# Interface mutations in a minibinder against Kaistia MutT

The binder covered a surface of the DNA mismatch repair protein MutT from Kaistia that comprised a glycine- and proline-rich loop, a stretch of acidic and aromatic residues, and strands bearing basic side chains. All structures and binding outcomes described here were computed predictions, not measurements.

Target sequence: MSVIRKNKVVLYATWRGKLLVFREPDFPEYGIQVPGGTMEAGETPVEAARREFSEETGLTAPAVMTLLGEREYRYAPPGGPERQHRRWFFHLALEGEFAESWEQMEMHPDSGGPPIRFALSWLDLPLGEALFGELDAMLDSLPALETAS

Starting binder, 92 residues: GVEDFEYTPEEAAIMNRHIRLFRRYAGNGEQAFDIFVANLTPEERAELLDLIDRLVKRAGSDEPLSEEQKLEIAREIIEQGYEARVDKLGLD

A model of the two together, with the target as the first chain:
């Protein structure tokens, strides 16, 4: 009964009532996602959140990031074993001005492989569509947000 | 190592497309890569081998490589890339 367990961070970066999302042009089957990733050895969840945000978006995380809570995500890939991700959800309230969309590349993905391309953009909250892999699990825990002017 | 290869955006897209094709066979354990290779079209196979040639030469090696040697490099890249995707998001 082998299970692989990982600690992950999931980041809800908001700006003017919108959520920062990405698609992977090279993996269209993933649909819409939010920034996040695996915590490294010795990192706190906050440290991992700050690092992953920068790596996947090219932006700098705000000084304050609010922990919303934790959720478990389980899946079993072909050939196993089952994976259990303990996800730490953070809210990042962004200020300033941002492009409507941009691309970022993660040059050195965890575990190897070619670079990963991220196509970043903004979606109005509340979302009219689901995120991949239950990444939307804690959107209902976001505080009231300032809407775009 | 294969982690040191430099990719253009187009080359990353090509390799990631092959990782997606490999996913079809990932449930076959240790035989998955060999089955993946056996099922490539001639065009997909040529594309992969040419990409390996470009990556290796850009990394500073001018040694001629056999097709078998190129496929072994591809195996390492593709298996690592697939594992990274399984760990990150859970491929279906």
């Amino acid at each position: 009964m082998s299970v692989i367990r990982k600690n992950k961070v999931v980041l809800y970066a908001t700006w003017r009532g919108k959520l920062l999302v990405f698609r992977e042009p090279d993996f269209p089957e993933y649909g819409i996602q939010v920034p996040g990733g695996t915590m490294e050895a010795g990192e706190t969840p906050v440290e991992a959140a700050r690092r992953e945000f920068s790596e996947e978006t090219g932006l700098t995380a705000p000084a304050v990031m609010t922990l919303l809570g934790e959720r478990e995500y389980r899946y079993a890939p072909p050939g196993g074993p089952e994976r259990q991700h303990r996800r730490w959800f953070f809210h990042l309230a962004l200020e300033g001005e941002f492009a409507e969309s941009w691309e970022q590349m993660e040059m050195h993905p965890d575990s190897g492989g070619p670079p990963i391309r991220f196509a970043l953009s903004w979606l109005d909250l509340p979302l009219g569509e689901a995120l991949f892999g239950e990444l939307d699990a804690m959107l209902d825990s976001l505080p009231a947000l300032e809407t775009a002017s | 190592g294969v982690e040191d290869f430099e990719y253009t955006p187009e080359e990353a897209a090509i390799m990631n497309r092959h990782i997606r094709l490999f996913r079809r066979y990932a449930g076959n354990g240790e035989q998955a890569f060999d089955i993946f290779v056996a099922n490539l079209t001639p065009e997909e196979r040529a594309e992969l081998l040419d990409l390996i040639d470009r990556l290796v030469k850009r990394a500073g090696s001018d040694e001629p490589l056999s097709e078998e040697q190129k496929l072994e490099i591809a195996r390492e890249i593709i298996e690592q890339g697939y594992e990274a995707r399984v760990d990150k998001l859970g491929l279906d």

Binder helix 1 lay against target D26 to E29, P114 and P115, while helix 4 and the tail after it reached target K6, E24, E56 and R83. Each variant was compared with its parent, the best design up to that point. Residues are the binder's unless labelled as the target's.

## N16Q

N16Q seemed to enhance predicted affinity and was carried forward. In helix 1, asparagine had hydrogen-bonded to target D26 and the P115 backbone. Glutamine gave up the first bond but bonded to the backbones of both target P114 and P115, probably helped by its extra methylene.

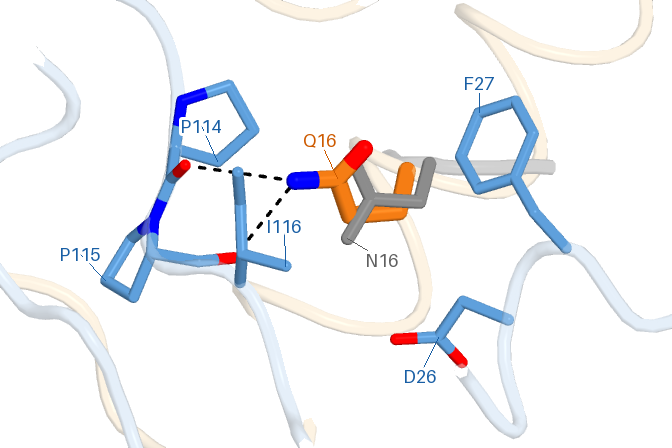
N16Q beside target D26, F27 and P114 to I116, with the old side chain gray, the new one orange and target residues blue. These views use one predicted model apiece and draw its polar contacts as dashes; the text follows the consensus of the predictions, so the two can differ.

## R85M, D87W, L89Y and G90M

Combining R85M, D87W, L89Y and G90M gave a far looser predicted binder than the parent, with no reliable placement on the target. R85 had formed a salt bridge with target E24, and D87 with target K6 and R83. Losing these helix 4 charges was a plausible cause, though no mutation was isolated.

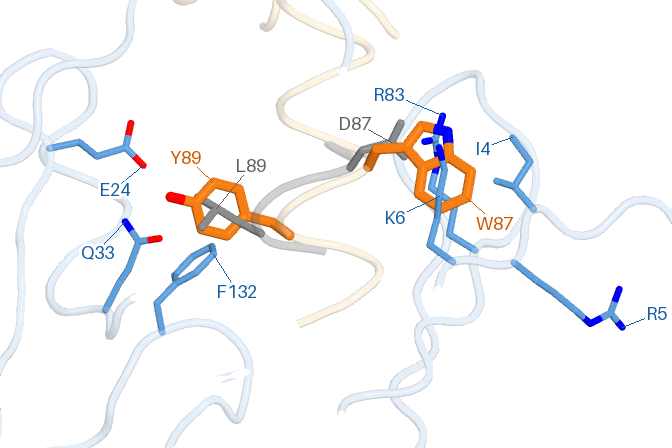
L89Y and D87W, superimposed on the parent's pose, with target K6, Q33, R83 and F132.

## A26S, R85A, K88F and L89V

The A26S, R85A, K88F and L89V variant was predicted to perform worse than the parent. A85 lost the salt bridge to target E24. In the tail, K88 had paired with target E56 and E106, whereas phenylalanine settled against target Y73, Y75 and F132. Aromatic packing apparently could not replace the charge pairs, although V89 also changed partners.

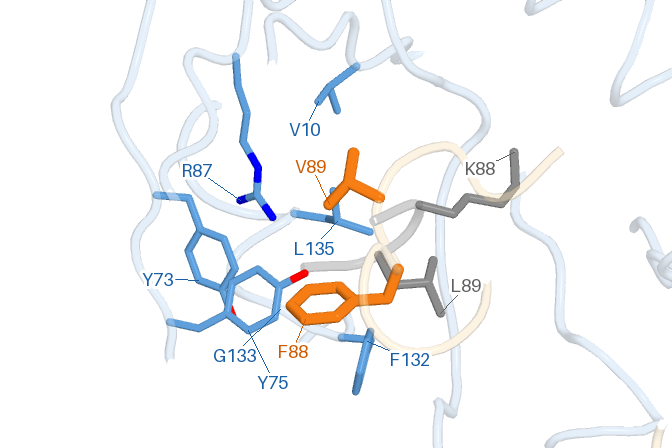
K88F and L89V with target Y73, Y75, R87, F132 and L135.

## E83D and A84S

The computed verdict on E83D and A84S was reduced binding. In helix 4, the shorter aspartate kept the salt bridge to target R83 but lost contact with target S111. Serine added a hydrogen bond to the target G112 backbone, perhaps too little to offset this and further losses at Q80 and K88.

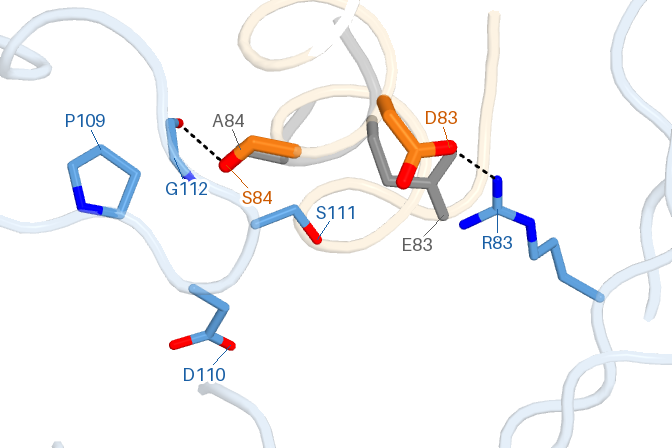
E83D and A84S with target R83, S111 and G112.

## Y7R, A13L, G81A and L91I

In predicted binding, Y7R, A13L, G81A and L91I were a large step backward. Y7 had rested on target P114 and P115, and L91 on target F132. The variant's binding position was uncertain, so its contacts could not explain the decline.

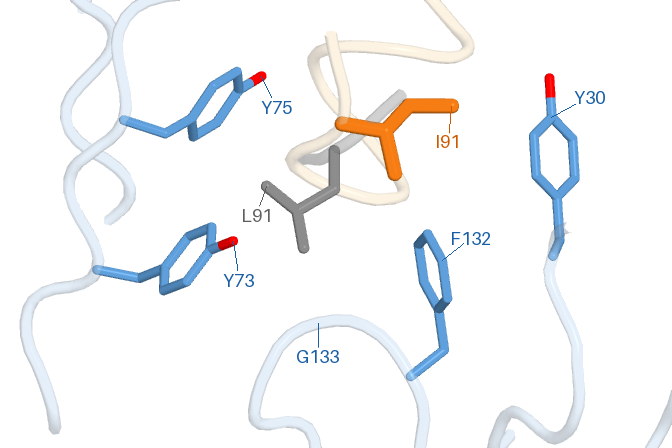
L91I with target Y30, Y73, Y75 and F132.

## G1S and L89N

G1S with L89N appeared to raise modelled affinity, and both were retained. N89 stayed against target Y30 and F132, as leucine had, and added hydrogen bonds to target E24 and Q33. Residue 1 made no lasting contact, so the new amide was the likelier contributor.

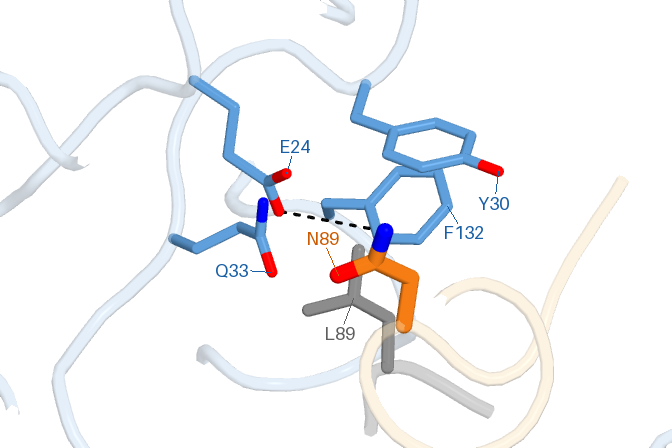
L89N with target E24, Y30, Q33 and F132.

## A12F, Q16W, L91Y and D92Y

With A12F, Q16W, L91Y and D92Y, the design was expected to bind far more loosely than the parent. All four aromatics found packing partners, but W16 lost glutamine's hydrogen bonds to the target P114 and P115 backbone. Those bonds may have mattered more than the added surface.

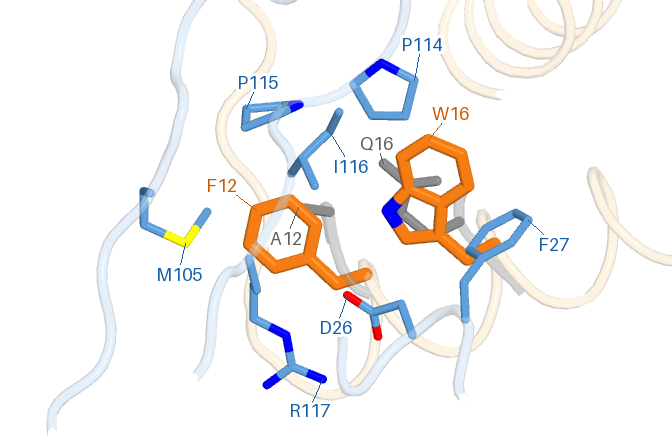
Q16W and A12F with target D26, F27, M105 and P114 to R117.

## Y7L

The Y7L variant performed far worse than the parent in the prediction. Leucine, in the loop before helix 1, still touched target P114 and P115, but Q16 lost its packing against target D26 and F27. Aromatic rings stack well on prolines, and this one may have helped position the helix.

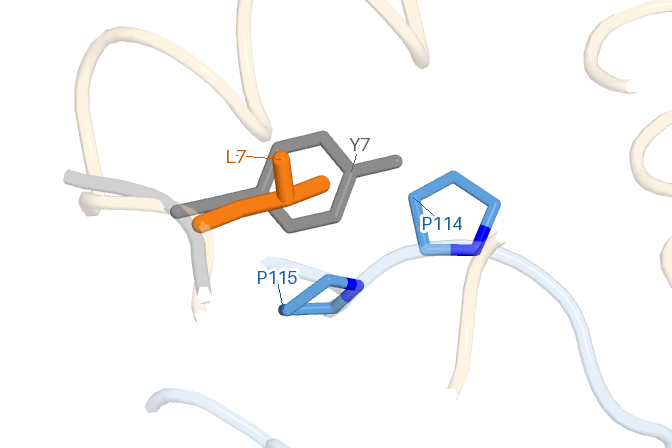
Y7L with target P114 and P115.

## Y82D, K88M, N89Q and L91Q

For Y82D, K88M, N89Q and L91Q, the verdict was reduced predicted binding. Uncharged M88 lost lysine's salt bridge to target E56 and only grazed the surface, while Q89 lacked asparagine's hydrogen bonds. Either loss could have loosened the tail.

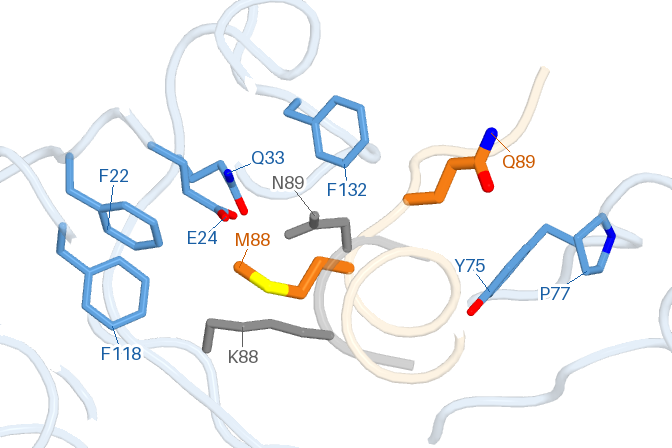
K88M and N89Q with target E24, Q33, Y75, F118 and F132.

## A13F, R20A, R23H and E83M

A13F, R20A, R23H and E83M were a major setback for computed binding, and no dependable complex emerged. In the parent, R20 and R23 of helix 1 had paired with target E29, and E83 with target R83. Removing salt bridges from both helices probably contributed.

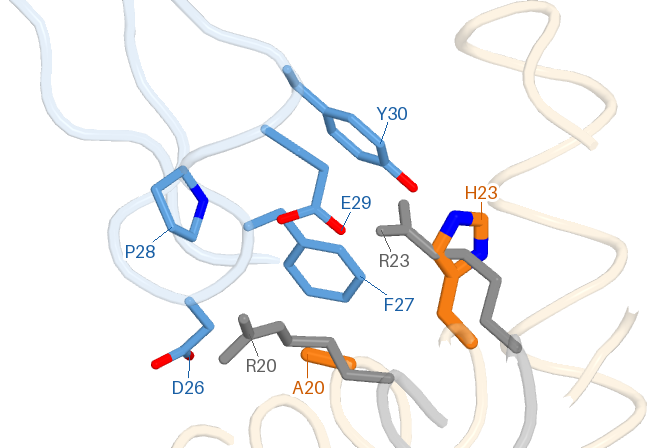
R20A and R23H with target D26 to Y30.

## M15W

M15W seemed to diminish predicted affinity. Like methionine, tryptophan in helix 1 lay against target P114, but neighbouring Q16 no longer packed there. The bulky ring may have crowded this shared patch.

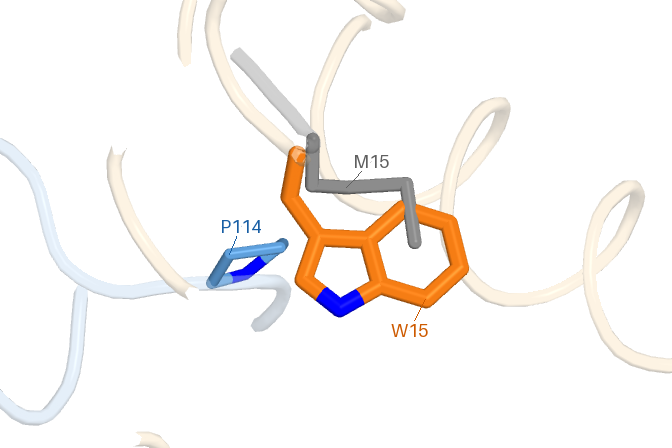
M15W with target P114.

## Y7W, I19V, K88R and L91V

Together, Y7W, I19V, K88R and L91V yielded a tighter predicted binder, which became the parent. W7 kept both proline contacts and also reached target M107. Where lysine had bridged only to target E56 in the parent, the broader charged group of R88 engaged target E24, E56 and E106. V19 kept target P114 but lost F27, V91 remained peripheral, and the N89 hydrogen bonds faded. W7 and R88 were plausible contributors, but neither was tested alone.

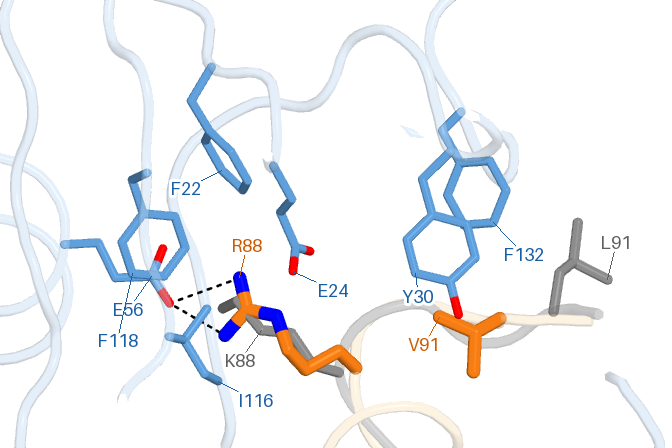
K88R and L91V with target E24, Y30, E56 and F118.

## P9V, Y82R, E83R and N89K

Against the target, the P9V, Y82R, E83R and N89K variant was predicted to fare worse than the parent. K89 gained a salt bridge to target E24, but reversing the charge at binder position 83 broke the pairing with target R83. Repulsion between the two arginines may have outweighed the gain.

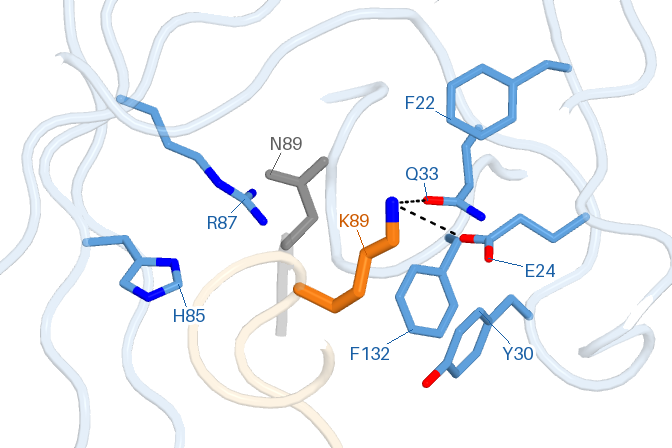
N89K with target E24, Y30 and Q33.

## Y82R

The verdict on Y82R alone was essentially unchanged predicted binding, so the parent stood. Tyrosine in helix 4 had only brushed target P77 and P78, and arginine's hydrogen bond to the target P78 backbone brought no evident benefit.

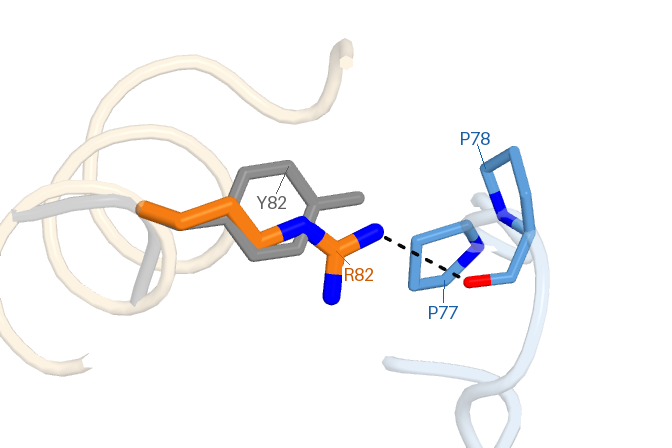
Y82R with target P77 and P78.

## M15V

In modelled binding, M15V was a step backward. Valine still touched target P114, but Q16 and V19 both lost their packing against it. Since a larger and a smaller replacement each fell short, methionine's flexible, unbranched chain seemed the better fit.

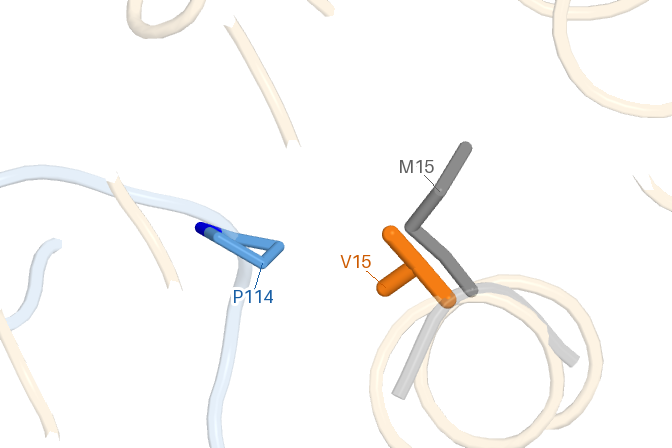
M15V with target P114.

## V19L and R88Y

V19L with R88Y appeared to cut predicted affinity sharply. Tyrosine hydrogen-bonded to target E56 but could not reproduce arginine's salt bridges, the likelier cause of the drop. Residue 19 also shifted from target P114 to F27, and the two effects were not separated.

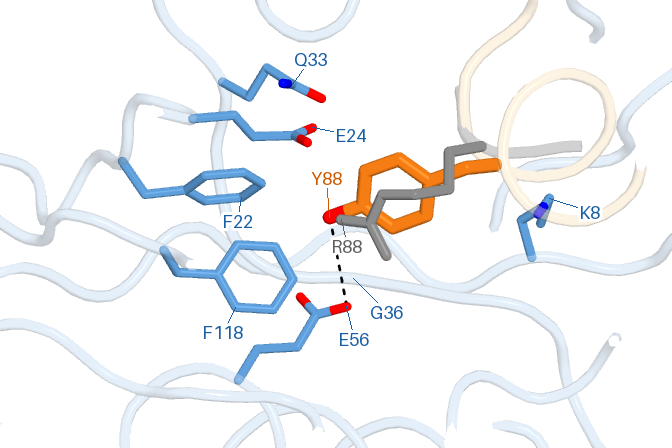
R88Y with target F22, E24, E56 and F118.

## P9V

P9V alone gave a binder predicted to be about as tight as the parent, and it was not adopted. Both residues, early in helix 1, packed against target M105. Elsewhere, N89 replaced R88 as a partner of target E24. With Y82R also neutral, the earlier decline involving these two mutations more likely arose from E83R or N89K.

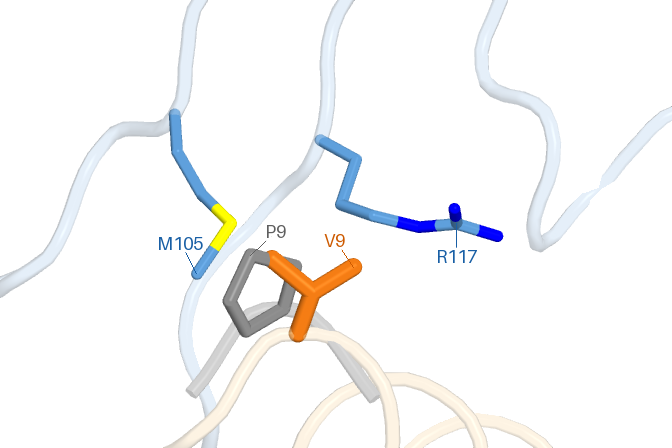
P9V with target M105 and R117.

## G1S, Y7W, N16Q, I19V, K88R, L89N and L91V combined

The best design carried these seven mutations. It was predicted to bind far better than the starting binder, through a confidently modelled interface.

Final sequence: SVEDFEWTPEEAAIMQRHVRLFRRYAGNGEQAFDIFVANLTPEERAELLDLIDRLVKRAGSDEPLSEEQKLEIAREIIEQGYEARVDRNGVD

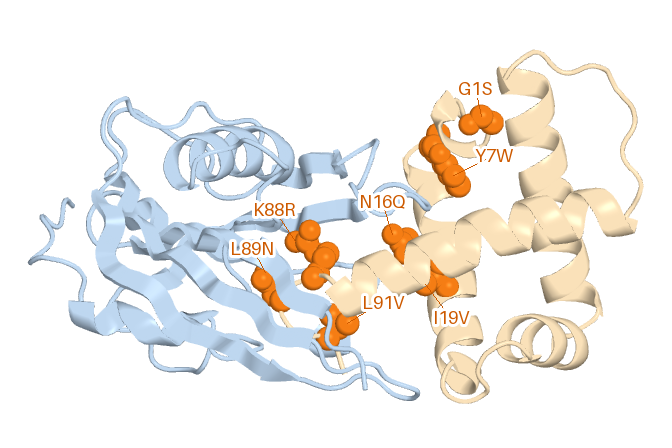
The final complex, with the target pale blue, the binder pale orange and side chains that differ from the start as orange spheres.

Around target P114 and P115, the predictions favored an aromatic residue at binder position 7, methionine at 15 and glutamine at 16 to reach the backbone. Single mutations supported each of these preferences. Leucine at 7 and tryptophan or valine at 15 were disfavored even though they kept touching the target.

Elsewhere, the predictions favored complementary charges, on evidence from combined mutations. These were arginines at 20 and 23 for target E29, glutamate at 83 and aspartate at 87 for the basic strands, arginine at 85 for target E24, and arginine at 88 for target E24, E56 and E106. Positions 9 and 82 tolerated the single changes tried. The changes to avoid were removing or reversing the paired charges and trading hydrogen bonds or salt bridges for hydrophobic bulk.